Designing a nanobody against a putative Frankia transcriptional regulator

The target is a putative transcriptional regulator from Frankia, or possibly one domain of it.

Target sequence: MSRKNAHHHGEAASESDADSAAGVQRVRERLRAIRQLRGLTQQQVADRCGLTRTAVTDLESGRRRDISLGQALIIASALDVDLGRLLDPEPLDIVLARVQ

Starting nanobody: QVQLVESGGGLVQPRGSLRLSCAASGFTFSDYNYSWYRQAPGKEREMVSTIYPNIGLTNYSDSVKGRFTISRDNAKNTVYLHMNSLKPEDTAVYYCNAFNRYSSPWGQGTQVTVSS

Folding the sequences together gives this model.
Amino acid sequence: MSRKNAHHHGEAASESDADSAAGVQRVRERLRAIRQLRGLTQQQVADRCGLTRTAVTDLESGRRRDISLGQALIIASALDVDLGRLLDPEPLDIVLARVQ
Amino acid sequence: QVQLVESGGGLVQPRGSLRLSCAASGFTFSDYNYSWYRQAPGKEREMVSTIYPNIGLTNYSDSVKGRFTISRDNAKNTVYLHMNSLKPEDTAVYYCNAFNRYSSPWGQGTQVTVSS
């Protein structure tokens, strides 16, 4: 048997992609949760950001794969939260307690 | 008392210009972000422009991009909307909104009428 293990070929790229996807998903979940905590509709956030309501729903649902730094900055400002809270590795319930 | 008072509205000819003012009082001006909205008769209120003073960003609706400019004067606690190349479609009551995590007060509005 001289076949090589496929694990070796994709390991490093797969781990880097998984880390990035987890980070973006964390930001996405925090955006939705903080918007709800603030009592804001997706339309209200869209208005504040100069986005369409559909752009906000796609961002929250994951239909939009990535979030640019500029978008994260303006959405954080629209929610009146520090950008760092969107990136904070702590569990969501702890982050929500701190942004109130 | 938190107050926003709009002024500068009026009757203007097409392709004319106006400057609206939103004077803020009763709160720390820099704790808020500011938007202009407008509402024409029979239509829903719509966002026109937003300014985020702390990060130096502004946004505009597609219908006003290139014609309207939002700005602020921190010394006067005032937000402005500079409106150029006005069209009859810009006829509306214009409202100032301040917002942060705690509150989102509104002004009483100022009428802008662009003659057809």

The site is mostly helical and includes the target's charged Arg38, Asp47, Arg48 and Asp80, along with Leu73, Ile74, Ser77 and Ala78. Numbering runs sequentially along each chain rather than following an antibody scheme. All structures and outcomes here are computed, and none is confirmed by measurement. Each variant is built on, and compared with, the best design so far, called the baseline.

1. Q: In CDR2, binder Ile55 rests on target Leu73, and binder Leu57 on target Ile74. Is p.Ile55Tyr + p.Leu57Tyr predicted to harm or help the complex? A: To harm it. The tyrosines keep those partners, but binder Tyr52 loses contact with target Ile74, perhaps because two more rings crowd this hydrophobic patch.

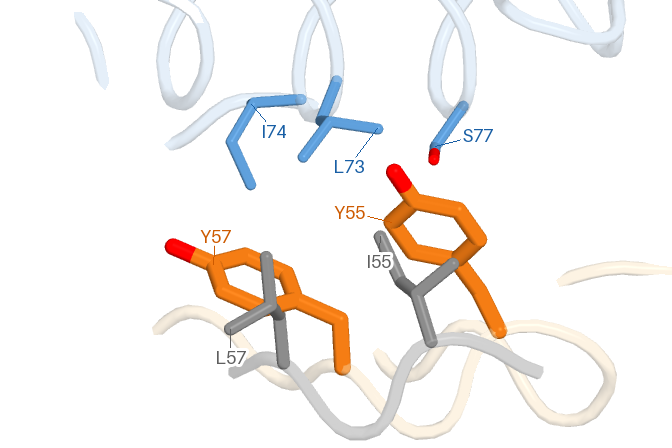
Changes p.Ile55Tyr + p.Leu57Tyr, with old side chains gray, new ones orange, and target Leu73, Ile74 and Ser77 blue. Here and below, any dashes link polar atoms that lie close in one sampled model; the text goes by what most predictions agree on, which may be fewer bonds.

2. Q: Binder Pro53 in CDR2 has no steady target contact. Is p.Pro53Ser something I'd regret ordering? A: No, predicted binding improves, and this becomes the baseline. Serine has no steady contact either, but neighbouring Tyr52 trades packing against target Ala78 for Arg48. Removing the rigid proline may let the loop settle differently.

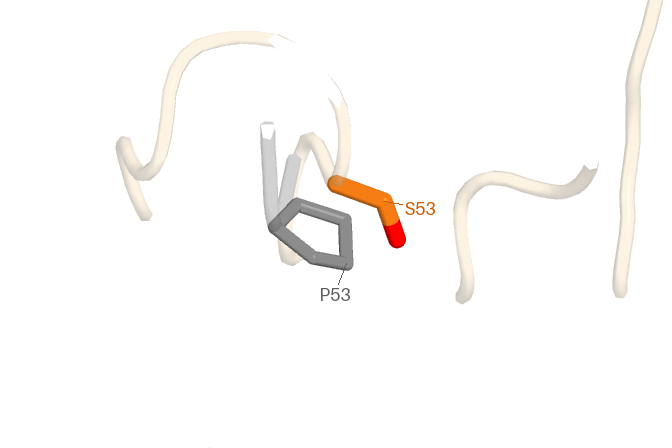
Change p.Pro53Ser, with no target residue near enough to draw.

3. Q: In CDR3, binder Phe99 lies against target Arg48 and Ala78. Binder Arg101 sits against the like-charged target Arg38, forms a salt bridge with Asp80, and hydrogen-bonds to Asp80 and Val99. Could p.Phe99Gly + p.Arg101Glu cost the binder some of its modelled grip? A: Yes, the predicted grip loosens greatly. No reliable bound arrangement emerges. Losing the ring, placing an acid near target Asp80, or both could be responsible.

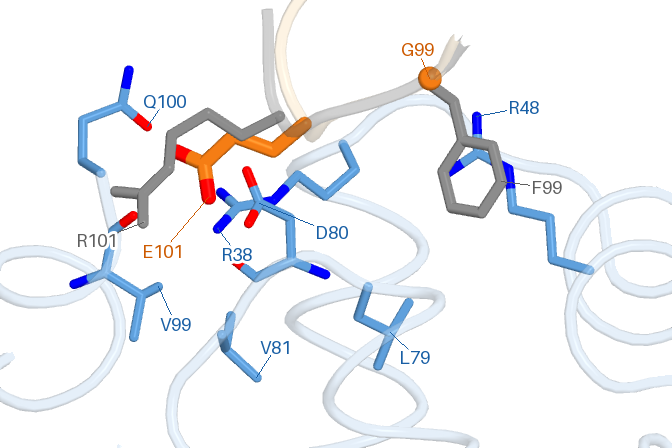
Changes p.Phe99Gly + p.Arg101Glu, laid onto the baseline pose near target Arg38, Arg48 and Asp80.

4. Q: Binder Ile55 touches target Leu73, while binder Phe99 meets target Arg48 and Ala78. What does p.Ile55Leu + p.Phe99Met do to predicted binding? A: It weakens sharply in the model, leaving the binder's placement uncertain. Both replacements are hydrophobic, so shape probably matters at one or both positions.

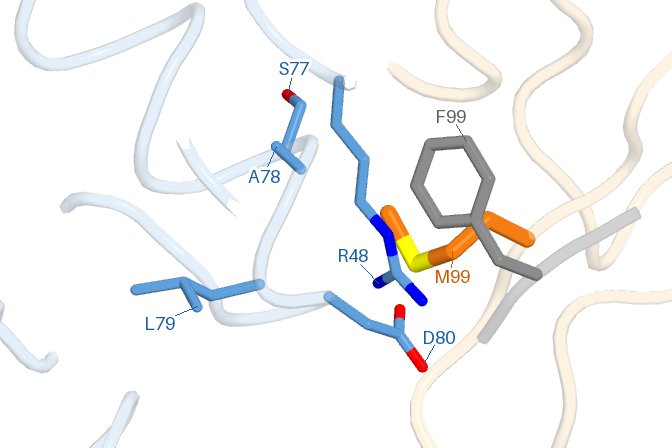
Change p.Phe99Met near target Arg48, Ser77 and Ala78.

5. Q: Binder Phe99 contacts target Arg48 and Ala78. Is p.Phe99Trp harmful or helpful to the complex? A: Neither; it is predicted to be roughly neutral and is not kept. Tryptophan retains both contacts and reaches target Ser77, while binder Asn33 loses its hydrogen bond to that residue's backbone. The gain and loss may cancel.

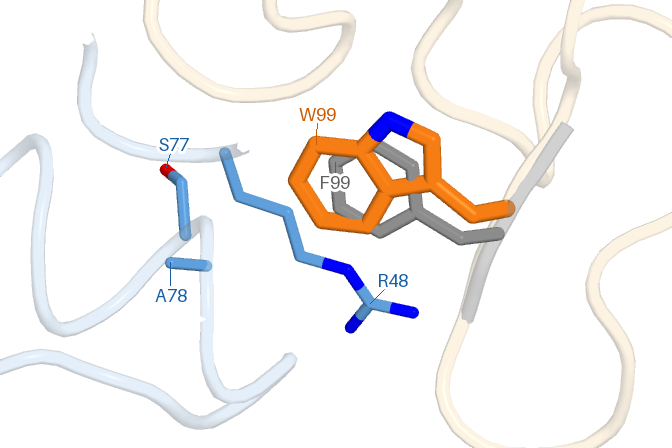
Change p.Phe99Trp beside target Arg48, Ser77 and Ala78.

6. Q: Binder Thr50 in CDR2 only grazes target Arg48. Would I regret ordering p.Thr50Val? A: Not really; predicted binding is about unchanged, and the baseline stands. The similarly sized valine also grazes Arg48, and binder Met47 gains contact with target Gly50. The threonine hydroxyl seems dispensable.

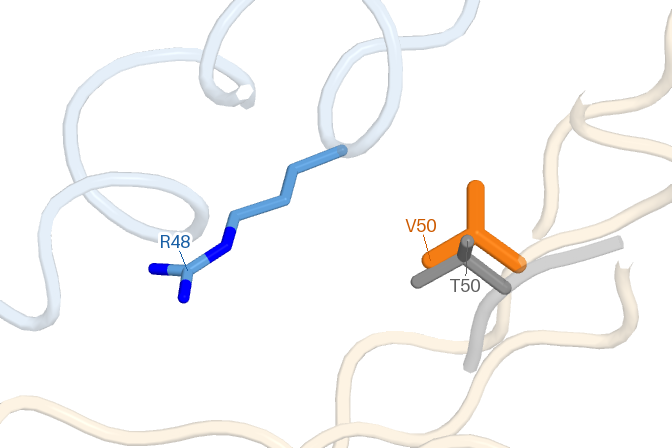
Change p.Thr50Val beside target Arg48.

7. Q: Binder Arg101 engages target Arg38, Asp80 and Val99. Could p.Arg101Gly cost some modelled grip? A: Yes, the predicted grip loosens severely, and no convincing complex forms. This single change shows that Arg101 matters, probably through its salt bridge and hydrogen bonds, although glycine may also make the loop too flexible.

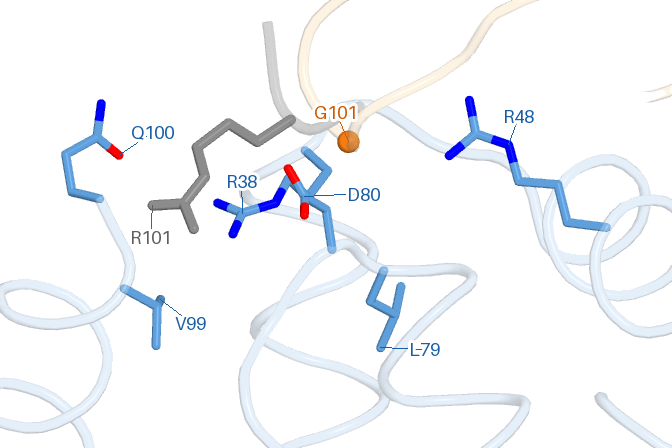
Change p.Arg101Gly, laid onto the baseline pose near target Arg38, Asp80 and Val99.

8. Q: Binder Thr50 brushes target Arg48, and binder Phe99 leans on target Arg48 and Ala78. What does p.Thr50Trp + p.Phe99Tyr do to computed binding? A: It is predicted to weaken it greatly. The binder has no dependable placement. Tryptophan may be too bulky, or the tyrosine hydroxyl poorly accommodated; the pair cannot tell us which.

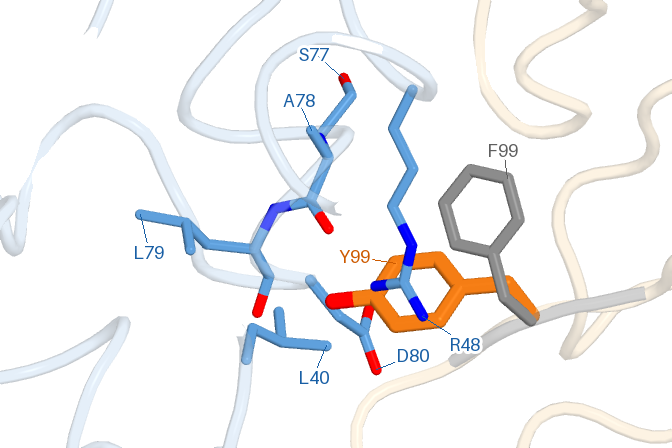
Change p.Phe99Tyr, laid onto the baseline pose near target Leu40, Arg48 and Ala78.

9. Q: Binder Asn33 in CDR1 hydrogen-bonds to the backbone of target Ser77, and binder Phe99 touches target Arg48 and Ala78. Is p.Asn33Arg + p.Phe99Ile harmful or helpful? A: Very harmful, by prediction. The docking is too uncertain to assign contacts. A long arginine may not reproduce the short polar link, and branched isoleucine may replace a flat ring poorly.

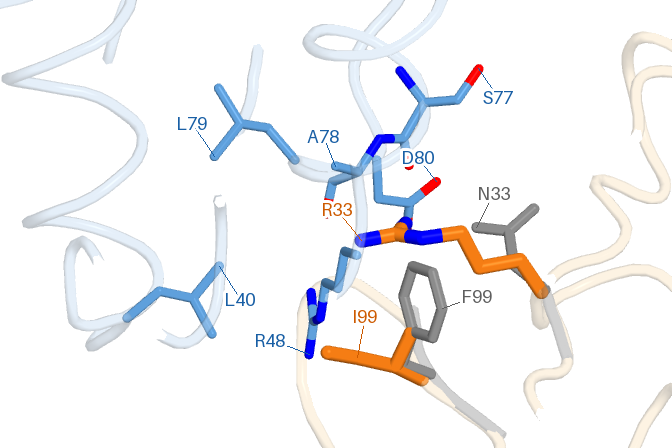
Changes p.Asn33Arg + p.Phe99Ile, laid onto the baseline pose near target Arg48, Ser77 and Ala78.

10. Q: Binder Tyr52 hydrogen-bonds to the backbone of target Arg48 and lies against Arg48, Ile74 and Ser77; binder Leu57 also meets Ile74. Is p.Tyr52Asn + p.Leu57Phe an order I'd regret? A: Probably; predicted binding gets worse. Asn52 touches and hydrogen-bonds to target Ser77 alone, while Phe57 covers target Leu73 and Ile74. Losing the tyrosine's broad reach plausibly outweighs the added contacts.

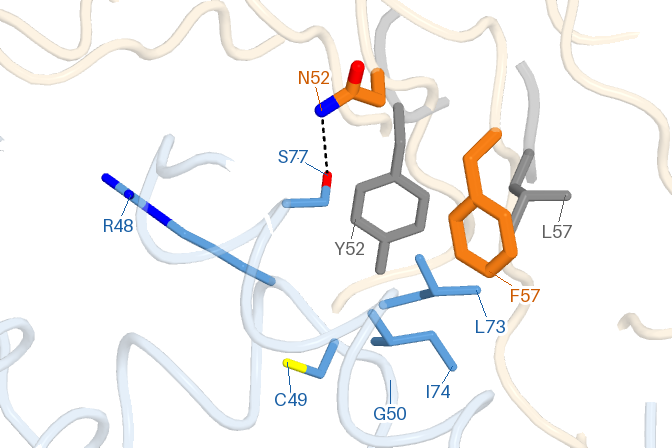
Changes p.Tyr52Asn + p.Leu57Phe beside target Arg48, Leu73, Ile74 and Ser77.

11. Q: Binder Phe99 sits against target Arg48 and Ala78. Could p.Phe99Glu cost the binder some modelled grip? A: Yes, the expected grip is far looser, with no trustworthy bound position. An acid near an arginine sounds attractive, but this spot appears to need a ring's packing surface more than an opposite charge.

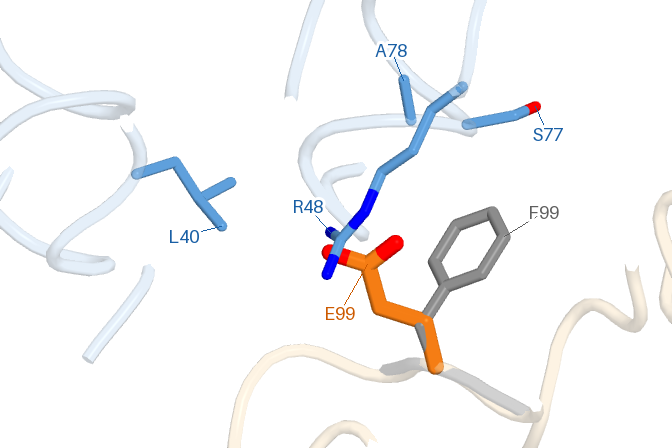
Change p.Phe99Glu, laid onto the baseline pose near target Arg48, Ser77 and Ala78.

12. Q: Binder Thr50 skims target Arg48, and binder Asn54 in CDR2 hydrogen-bonds to target Ser77. What does p.Thr50Asp + p.Asn54Tyr do to modelled binding? A: Predicted binding falls steeply, and the complex is poorly defined. Partly burying a charge at position 50 or losing the asparagine's hydrogen bond could each contribute.

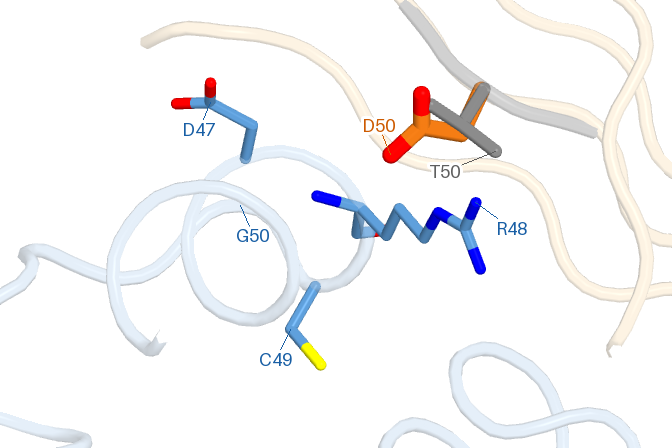
Change p.Thr50Asp, laid onto the baseline pose near target Asp47 and Arg48.

13. Q: Binder Tyr52 spans target Arg48, Ile74 and Ser77, and binder Phe99 meets target Arg48 and Ala78. Is p.Tyr52Phe + p.Phe99Trp harmful or helpful? A: Neither; the prediction is roughly neutral, so the baseline stays. Phe52 lacks the hydrogen bond to target Arg48 but rests on Ile74, Ser77 and Ala78, and binder Asn59 gains packing against target Cys49. Trp99 again reaches target Ser77 as binder Asn33 loses its bond there. Since p.Phe99Trp alone is also neutral, the ring at position 52 seems more important than its hydroxyl.

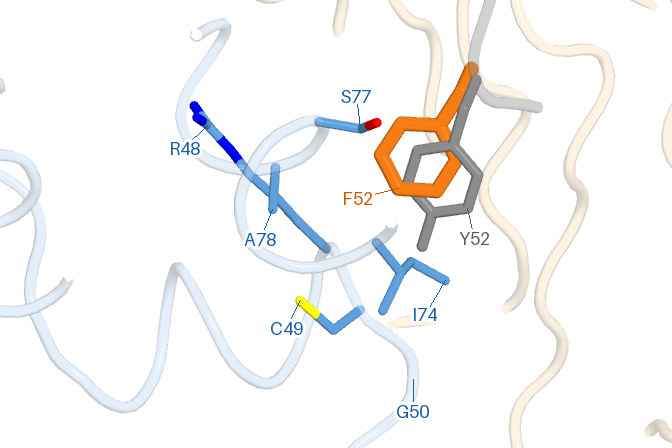
Change p.Tyr52Phe beside target Arg48, Ile74, Ser77 and Ala78.

14. Q: Binder Phe99 contacts target Arg48 and Ala78, while binder Ser104 in CDR3 scarcely reaches Arg48. Would I regret ordering p.Phe99Trp + p.Ser104Glu? A: No, predicted binding improves, and both changes enter the baseline. Glu104 forms a salt bridge with target Arg48. Trp99 keeps the old packing and hydrogen-bonds to the backbone of target Ser77 and Ala78. Tryptophan alone is neutral, so the new charge pair likely makes the difference, though the two changes may cooperate.

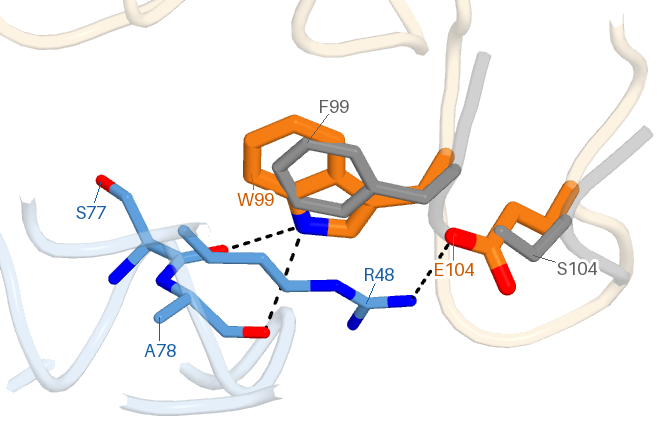
Changes p.Phe99Trp + p.Ser104Glu beside target Arg48, Ser77 and Ala78.

15. Q: Binder Trp99 now engages target Arg48, Ser77 and Ala78, and binder Asn100 lightly touches target Asp80. Could p.Trp99Glu + p.Asn100Lys cost some modelled grip? A: Yes, the computed grip loosens drastically. No credible docking remains, although both new charges look complementary to the target. Glutamate at position 99 already fares badly alone, so the lost ring is a likely cause; the lysine's effect is unknown.

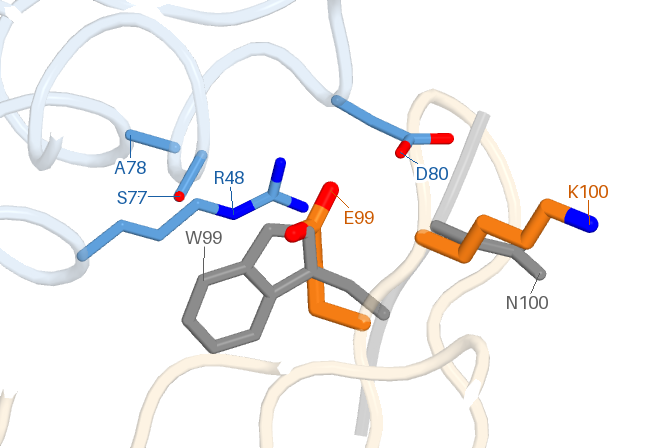
Changes p.Trp99Glu + p.Asn100Lys, laid onto the baseline pose near target Arg48, Ala78 and Asp80.

16. Q: Binder Thr50 grazes target Arg48, and binder Leu57 rests on target Ile74. What does p.Thr50Ser + p.Leu57Met do to computed binding? A: It strengthens predicted binding, and both changes are kept. Ser50 still only brushes Arg48, while Met57 reaches target Leu73 as well as Ile74. Flexible methionine may fit this hydrophobic patch better, but neither change is tested alone.

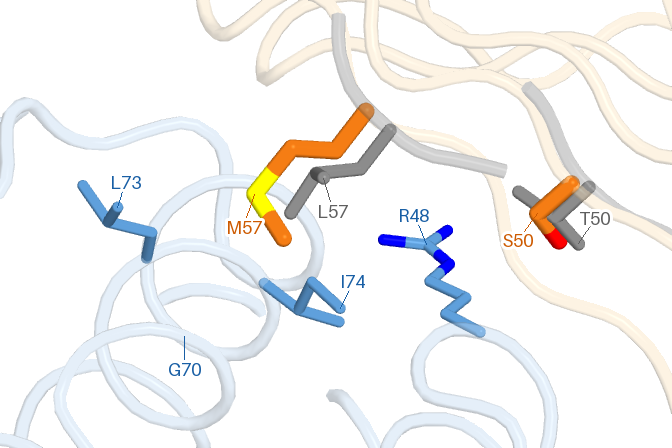
Changes p.Thr50Ser + p.Leu57Met beside target Arg48, Leu73 and Ile74.

17. Q: Binder Asn54 hydrogen-bonds to target Ser77. Binder Arg101 lies against target Arg38 and Asp80, bonding to Asp80 through its own backbone and also to the backbone of target Val99 and Gln100. Is p.Asn54Leu + p.Arg101Tyr harmful or helpful? A: Strongly harmful in the prediction, with no clear binding arrangement. Leucine's side chain cannot hydrogen-bond, and tyrosine probably cannot reproduce arginine's polar network; either loss could matter.

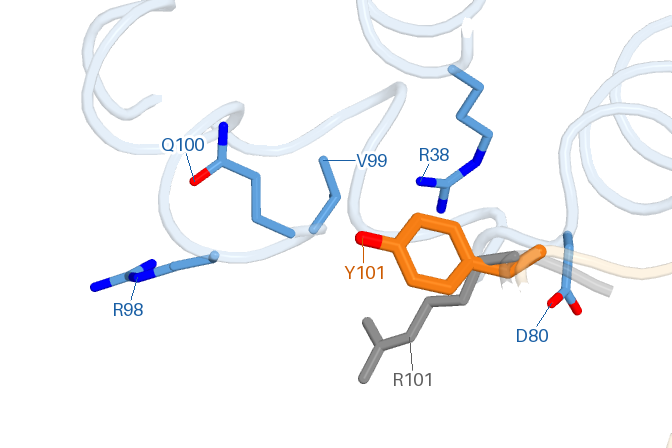
Change p.Arg101Tyr near target Arg38, Asp80, Val99 and Gln100.

The best design is variant 16, carrying p.Thr50Ser + p.Pro53Ser + p.Leu57Met + p.Phe99Trp + p.Ser104Glu. It is predicted to bind far better than the start, with moderate confidence in its modelled interface.

Final nanobody: QVQLVESGGGLVQPRGSLRLSCAASGFTFSDYNYSWYRQAPGKEREMVSSIYSNIGMTNYSDSVKGRFTISRDNAKNTVYLHMNSLKPEDTAVYYCNAWNRYSEPWGQGTQVTVSS

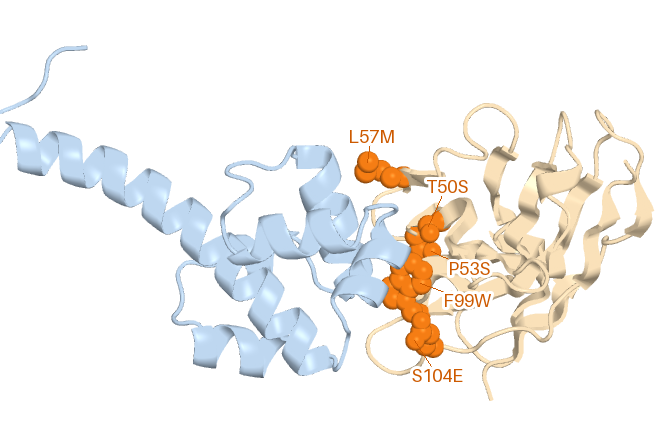
The final complex, with the target pale blue, the binder pale orange and side chains that differ from the start as orange spheres.

The predictions favor a CDR3 with tryptophan or phenylalanine at position 99 against target Arg48 and Ala78, arginine at 101 beside target Asp80 and the chain's end, and glutamate at 104 pairing with target Arg48. Placement matters: that one target arginine appears to suit an acid at binder position 104 but a ring at 99.

In CDR2, they favor an aromatic ring at 52, serine over proline at 53, a small uncharged residue at 50, and isoleucine at 55 and methionine at 57 over target Leu73 and Ile74. The best design also keeps hydrogen bonds from binder Asn33 and Asn54 to target Ser77 and from binder Asn59 to target Cys49, while framework Tyr37 and Met47 rest on target Asp47.

The clearest things to avoid in the binder are an acid at 99 and the loss of Arg101. Bulk or charge at 50, tyrosines at both 55 and 57, and replacement of Asn33 or Asn54 also look unfavorable, though that evidence comes only from combined changes.